# A nanobody against the Acidaminococcus ribonuclease P protein component

Our target is the ribonuclease P protein component from Acidaminococcus.

Target sequence: MPRKNTYTQAHRVKAHEDFQKIHDKGQSVVDGYGVFYFLPSPHDHSQLGTAVGKKLGNAVLRNKIKRRMRETFRQHQYRLKKPVSIVWVARRRLAHAPFAMYETVFLRLAKKAGLL

Starting nanobody, numbered sequentially along the chain: QVQLQESGGGLVQAGGSLRLSCAASGTSLSGYRAGWYRQAPGKERELVASIFAFGLIYYADSVKGRFTISRDNAKNTVYLQMNSLKPEDTAVYYCAVRKEGVPPGTGIPDYWGQGTQVTVSS

This is the structural model for those sequences.
Amino acid sequence: MPRKNTYTQAHRVKAHEDFQKIHDKGQSVVDGYGVFYFLPSPHDHSQLGTAVGKKLGNAVLRNKIKRRMRETFRQHQYRLKKPVSIVWVARRRLAHAPFAMYETVFLRLAKKAGLL
Amino acid sequence: QVQLQESGGGLVQAGGSLRLSCAASGTSLSGYRAGWYRQAPGKERELVASIFAFGLIYYADSVKGRFTISRDNAKNTVYLQMNSLKPEDTAVYYCAVRKEGVPPGTGIPDYWGQGTQVTVSS
Repeated sequence: MPRKNTYTQAHRVKAHEDFQKIHDKGQSVVDGYGVFYFLPSPHDHSQLGTAVGKKLGNAVLRNKIKRRMRETFRQHQYRLKKPVSIVWVARRRLAHAPFAMYETVFLRLAKKAGLL
Repeated sequence: QVQLQESGGGLVQAGGSLRLSCAASGTSLSGYRAGWYRQAPGKERELVASIFAFGLIYYADSVKGRFTISRDNAKNTVYLQMNSLKPEDTAVYYCAVRKEGVPPGTGIPDYWGQGTQVTVSS
């Protein structure tokens, strides 16, 4: 039985097949901090892929942003009303934001996407 | 009417380079995600590279490091730079675009080009 607040290998957006589906059929929502690309999950749980462009910072900063995105997803994925695969793209404002803002952005984008 | 025209295909020796172009008319591509697909004889069409309107870029593992997708919104064109070409890259290459942020069921279709042949000889 999967735990509500877990983030494992199975919770990651997989390489080629997942991205092809997101490209072909995925919806998007955007705000000043980020973008969700999303579609229904083929599993009984939601998945997250993170994307942080090289222009947002060096590798140390980009990995920090990705860890914060994954932790936010881990803590809040139980709020999603159906399993969904999400690629969360960071925009520059998120790179400069405190960790508390990550929850606000995740929930705002999820609401825009009709996922809550 | 949205129309996509691919160009830049042809015959090239292994190790060579080609640049494919996908020029759009009838709409601005700035709000679209774009992808390059390829289909070799007897195989299913596969996504090779994609560039999304908001900065996400993806490459298939088989081309990562050798191919680069880019776009020029002023020329309304998407490019695929293909370096270090291999015989396995031989295929018809198609450009396809889809409007960003469009909910399912809105009736806005994907648009596809007619394809351009790339042949890599050994």

All the structures and binding effects here are computed predictions, and none is an experimental measurement.

## R33N

We begin with R33N, in the binder's CDR1, and computed binding goes down sharply. Arg33 lies against target His23 and hydrogen-bonds to the target backbone at Ile22, His23 and Gly26, around the end of a helix. With asparagine, the nanobody cannot be placed reliably, probably because the short amide cannot reach those backbone oxygens. The starting design remains our baseline.

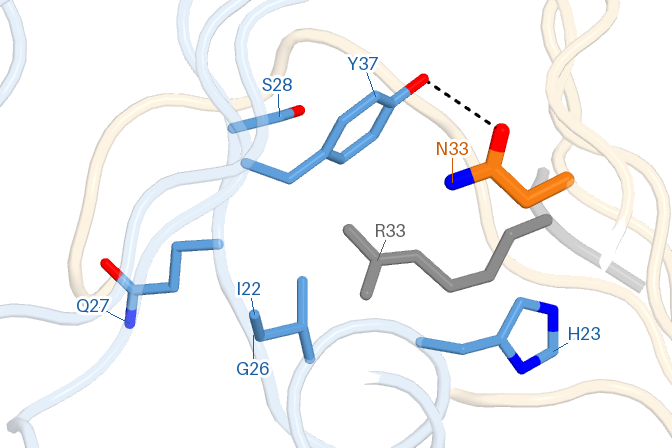
R33N, with the old side chain in gray, the new one in orange, and target residues including Ile22, His23 and Gly26 in blue. Only one of the repeated predictions is pictured each time, with dashes for its possible hydrogen bonds; the description keeps to bonds found in a majority of the models.

## R33T

The R33T mutant is expected to be a weaker binder. Again, no dependable binding arrangement emerges. Threonine, like asparagine, lacks both arginine's length and its charged guanidinium group, and either loss could matter. We keep Arg33.

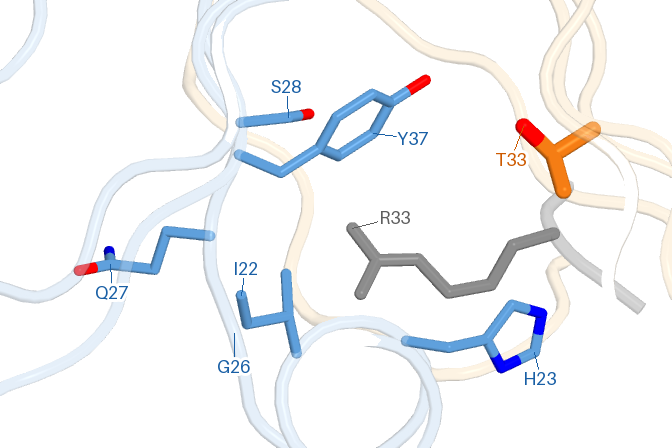
R33T beside target Ile22, His23 and Gly26.

## L56P/Y59F

Now take two CDR2 mutations together, L56P/Y59F: this mutant outperforms the baseline in silico. Leu56 rested on target Phe19 and Tyr37, whereas Pro56 rests on target Tyr37 and Val89, both in strands. Tyr59 had no consistent partner, and Phe59 only grazes target Phe19. Nearby, binder Ser50 gains contact with Phe19, while binder Tyr58 gives up its hydrogen bond to target His16.

Proline's compact nonpolar ring may suit the strand surface, but this comparison cannot separate the two mutations. Both enter the baseline.

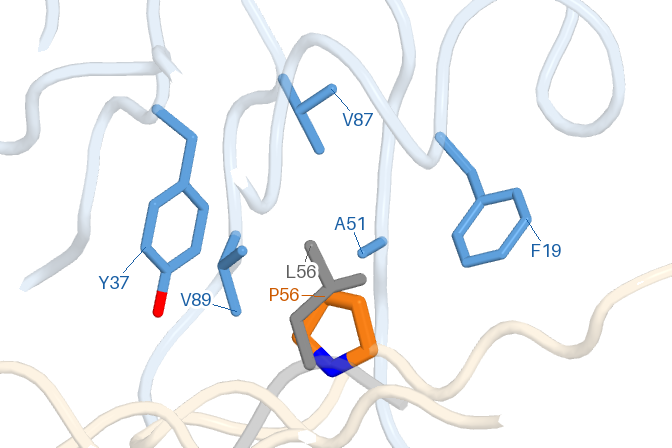
L56P among target Phe19, Tyr37 and Val89.

## F59G

With F59G, computed binding is essentially unchanged. Removing the ring loses only a glancing touch on target Phe19, which suggests that this side chain contributes little to the interface. The baseline keeps Phe59.

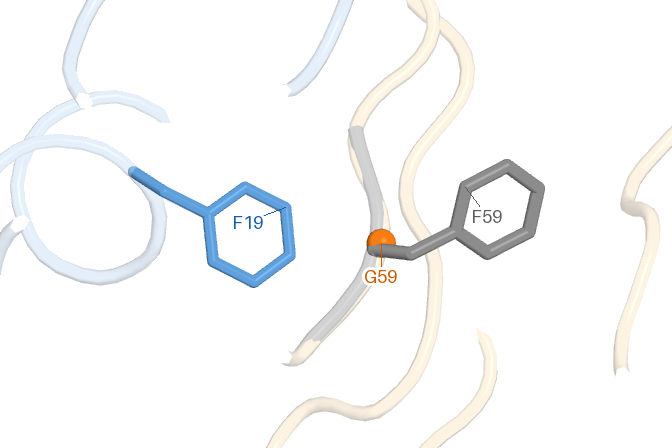
F59G near target Phe19, with the old binder overlaid on the new pose.

## F52L

Still in CDR2, we come to F52L, and computed binding goes up. Phe52 contacted target Ile22, His23 and Tyr37, and leucine retains the contacts with His23 and Tyr37. The neighbours adjust: binder Tyr58 gains target Gln20 and His23, while framework Leu47 trades target Phe19 and Gln20 for Asp24.

A smaller side chain that is still hydrophobic may let the nanobody settle more comfortably against the helix. We carry Leu52 forward.

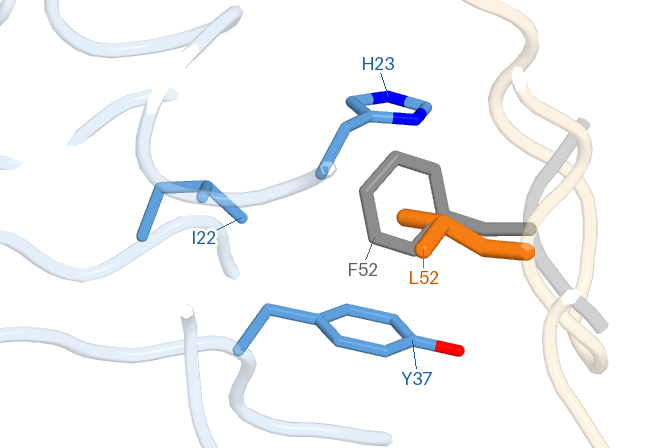
F52L with target Ile22, His23 and Tyr37.

## Y58N

The Y58N mutant underperforms in silico by a wide margin. In the baseline, this CDR2 tyrosine leans on Gln20 and His23 of the target helix. With asparagine, the placement of the whole binder becomes uncertain, plausibly because a small polar group cannot replace the ring's broad surface.

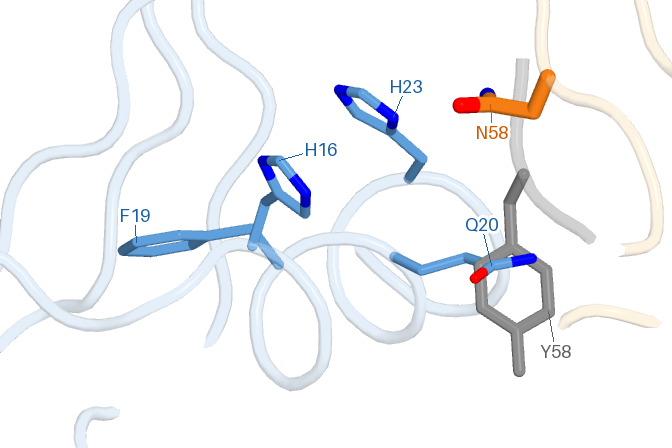
Y58N facing target His16, Phe19, Gln20 and His23.

## Y58T

What about Y58T? It is expected to be a much weaker binder. There is no trustworthy complex to inspect, but threonine is presumably too short to cover target Gln20 and His23 as tyrosine does.

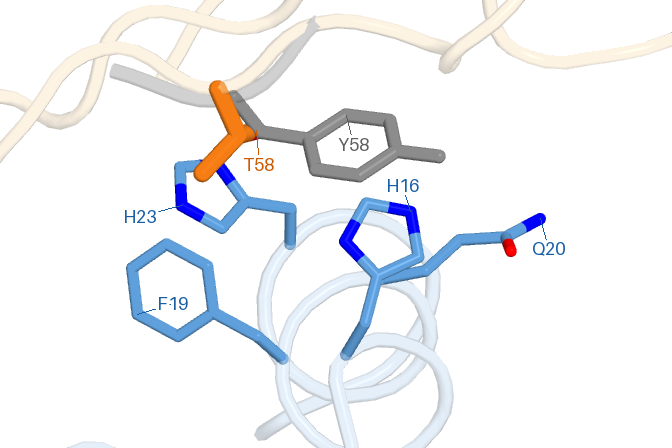
Y58T overlaid on the earlier design's pose, with target His16, Phe19, Gln20 and His23.

## Y58L

For Y58L, computed binding goes down. Leucine keeps contact with target His23 but exchanges Gln20 for Asp24. The disturbance spreads: binder Arg33 loses its bonds to the target backbone at Ile22 and Gly26 and bonds to that of Asp24, while the binder's own Tyr37 loses its hydrogen bond to Asp24.

The drop is less severe than with asparagine or threonine, so hydrophobic bulk may replace part of what the ring supplies. Tyr58 stays.

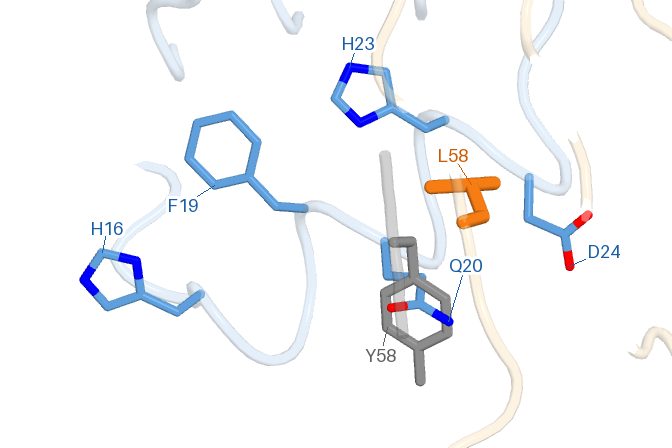
Y58L alongside target Gln20, His23 and Asp24.

## E100D

Moving to CDR3, E100D is expected to give a stronger binder. Glu100 hydrogen-bonded to target Ser28 and Tyr37. Aspartate still bonds to that tyrosine and lies against it, but releases Ser28, which now makes a backbone-to-backbone hydrogen bond with binder Val102.

Notice that the charge is the same and the side chain is one methylene shorter. That shortening may draw the loop close enough to pair with the target strand. Asp100 joins the baseline.

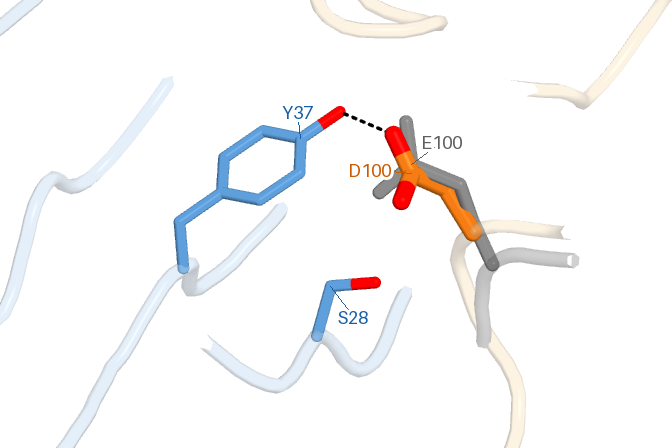
E100D with target Ser28 and Tyr37.

## S50A/F54L

With the CDR2 pair S50A/F54L, computed binding falls steeply. In the baseline, Ser50 touches and hydrogen-bonds to target His23. Phe54 covers target Val30, Val35 and Tyr37, and its backbone bonds to that tyrosine.

The mutant has no reliably predicted position on the target. Losing the hydroxyl, the aromatic ring or both could be responsible, and we adopt neither mutation.

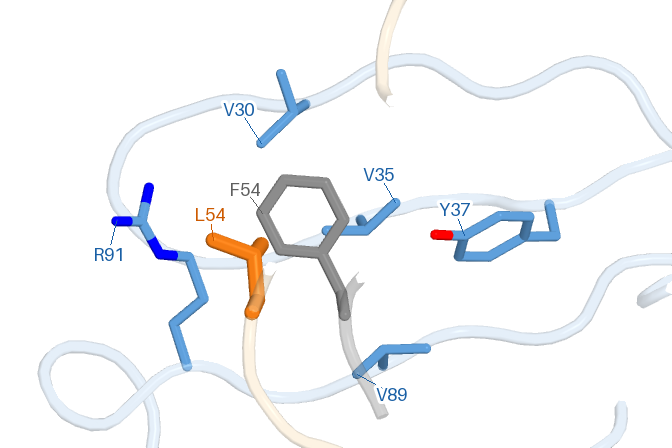
F54L near target Val30, Val35 and Tyr37.

## P103S

The CDR3 mutant P103S underperforms in silico. Pro103 only brushes target Ser28 and Val29, and serine only brushes Gln27, so direct contacts explain little. Yet the nanobody shifts: among other changes, Leu52 leaves target His23 and Tyr58 leaves target Gln20. Proline's rigidity may help hold the loop in shape, and we keep it.

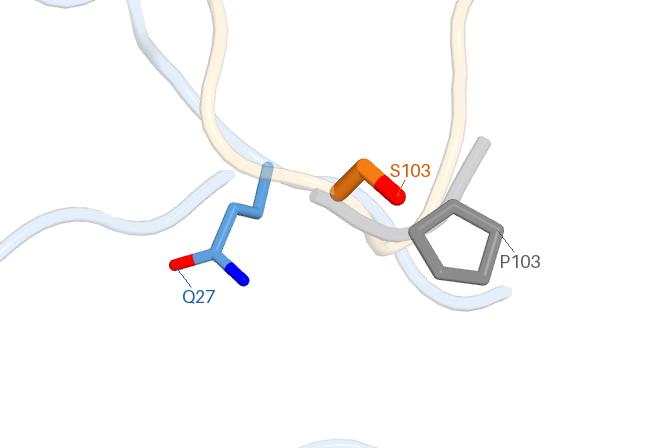
P103S near target Gln27, with the old binder superimposed on the new pose.

## I51F

In CDR2, I51F is expected to make a weaker binder. Isoleucine and phenylalanine both make only marginal contact with target His23. Elsewhere, binder Pro56 loses target Val89 and gains a hydrogen bond from its backbone to His23. The larger ring may nudge the loop, though the contacts offer no clear explanation. Ile51 remains.

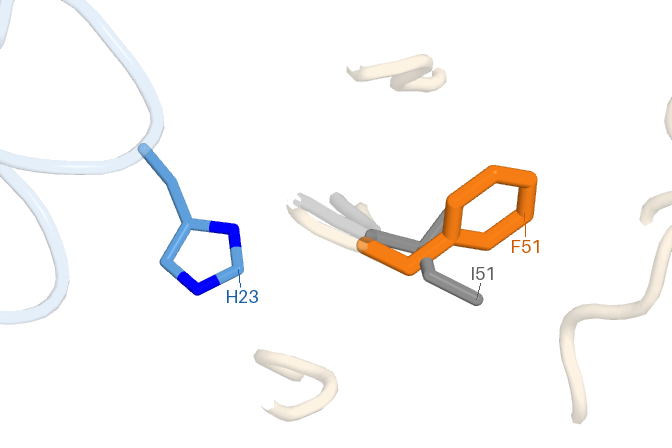
I51F beside target His23.

## Y58S

With Y58S, computed binding goes down a long way. In the current baseline, Tyr58 spans target His16, Phe19, Gln20 and His23. Serine still touches Phe19 and His23 and even hydrogen-bonds to Gln20, but it loses His16, and binder Val102 loses its backbone pairing with target Ser28.

A new hydrogen bond apparently cannot repay the lost aromatic surface, which fits the other substitutions here. We retain tyrosine.

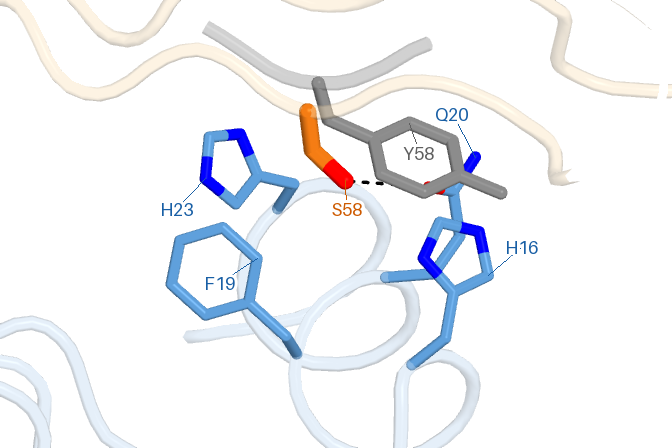
Y58S with target His16, Phe19, Gln20 and His23.

## G101W

The G101W mutant heavily underperforms in silico. Gly101, in CDR3, hydrogen-bonds through its backbone to target Ser28. With tryptophan, no convincing complex is predicted. The loop may run too close to the strand to admit a large ring, or it may need backbone angles that glycine adopts easily.

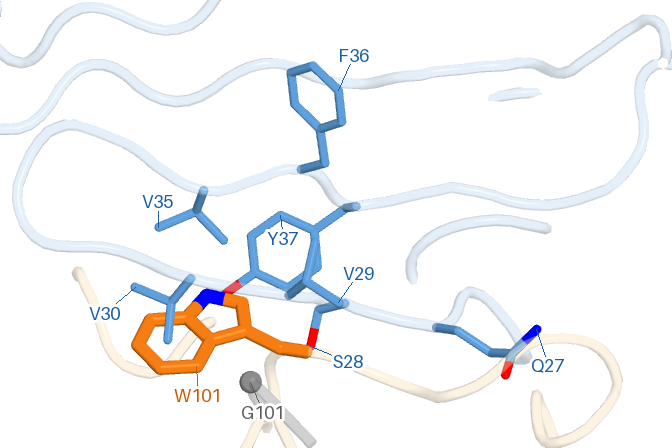
G101W overlaid on the earlier design's pose, near target Ser28, Val30 and Tyr37.

## R33T

On the current baseline, R33T is expected to yield a far weaker binder. Arg33 no longer lies against target His23, but it still bonds to the backbone of Ile22, His23 and Gly26. Threonine again leaves the binding mode unresolved, suggesting that those hydrogen bonds are arginine's main contribution.

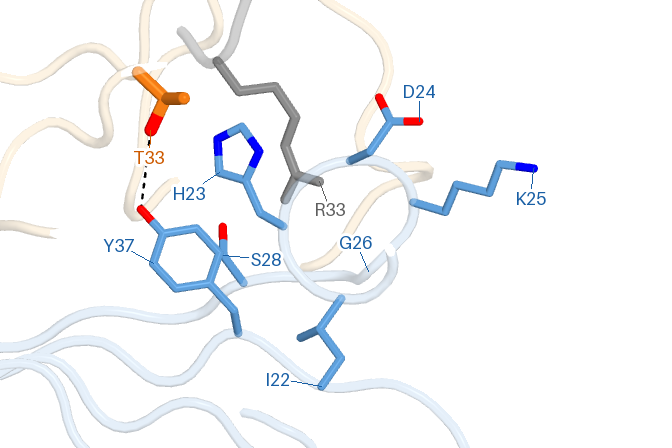
R33T with target Ile22, His23, Asp24 and Gly26.

## G101Y

For G101Y, computed binding drops sharply. Tyrosine finds target Val35, but the backbone hydrogen bond to Ser28 disappears and the nanobody moves. Binder Leu47 comes away from target His23 and Asp24, and binder Ser50 no longer rests on His23. As with tryptophan, a bulky ring seems incompatible with the loop's fit, so Gly101 stays.

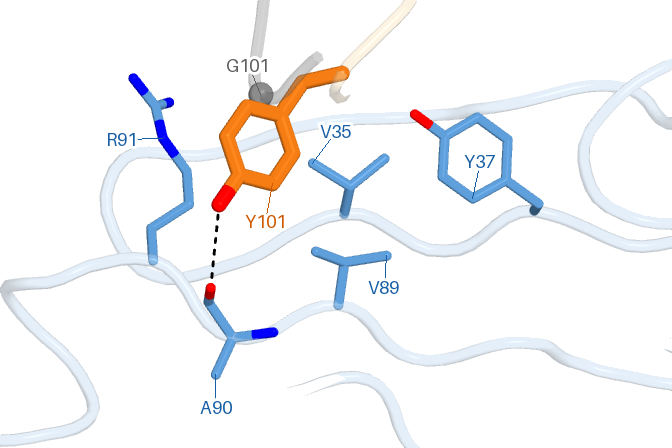
G101Y near target Val35, Tyr37 and Arg91, with the old binder overlaid on the new pose.

## S50L

The S50L mutant greatly underperforms in silico. Leucine touches target His23 and Asp24, but its side chain cannot reproduce serine's hydrogen bond to His23. Although some contacts form elsewhere, binder Arg33 loses its bond to the backbone of target Ile22, and binder Phe54 stops resting on target Tyr37. This CDR2 position seems to suit a small polar residue, and we keep Ser50.

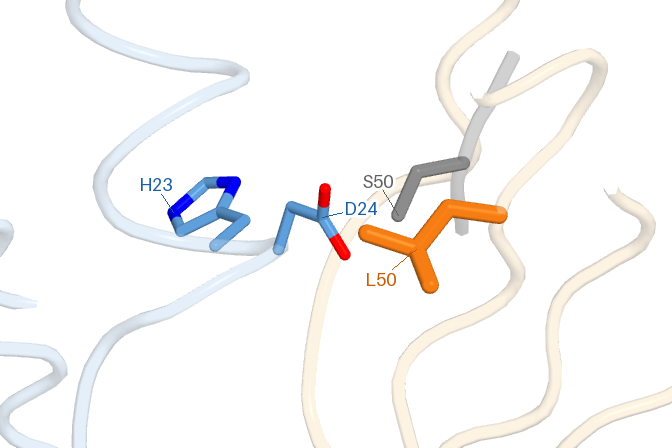
S50L next to target His23 and Asp24.

## F52L/L56P/Y59F/E100D

The best design overall carries F52L/L56P/Y59F/E100D. It is expected to be a much stronger binder than the starting nanobody, and its interface is predicted with confidence.

Final sequence: QVQLQESGGGLVQAGGSLRLSCAASGTSLSGYRAGWYRQAPGKERELVASILAFGPIYFADSVKGRFTISRDNAKNTVYLQMNSLKPEDTAVYYCAVRKDGVPPGTGIPDYWGQGTQVTVSS

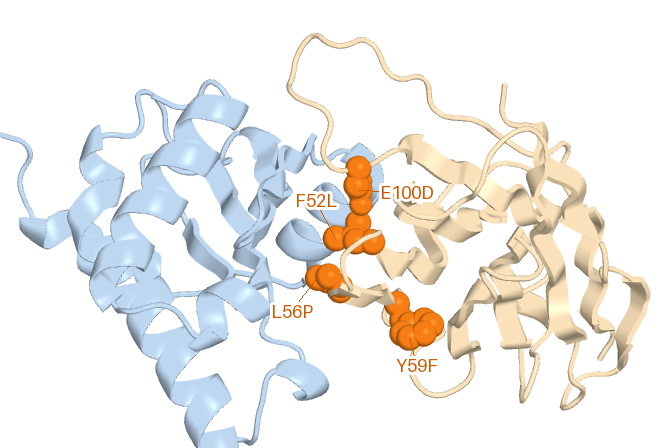
The whole final complex, with the target in pale blue, the binder in pale orange and the side chains that differ from the start as orange spheres.

So what does this target want? Along its helix around His23, the predictions favor a binder with a long hydrogen-bond donor, Arg33, reaching the target backbone, a broad aromatic, Tyr58, covering the helix face, and a small hydroxyl, Ser50, bonding to His23.

Around target Tyr37, they favor leucine over phenylalanine at binder position 52. Binder Phe54 and Pro56 cover the nearby nonpolar strand surface, though neither position was changed alone. In CDR3, they favor the short acid Asp100, with Gly101 and Pro103 preserved, in a loop whose backbone bonds to target Ser28. Binder position 59 appears tolerant.

The predictions argue against short replacements at binder positions 33 and 58, added bulk at 50 and 51, large rings at 101, and serine in place of Pro103.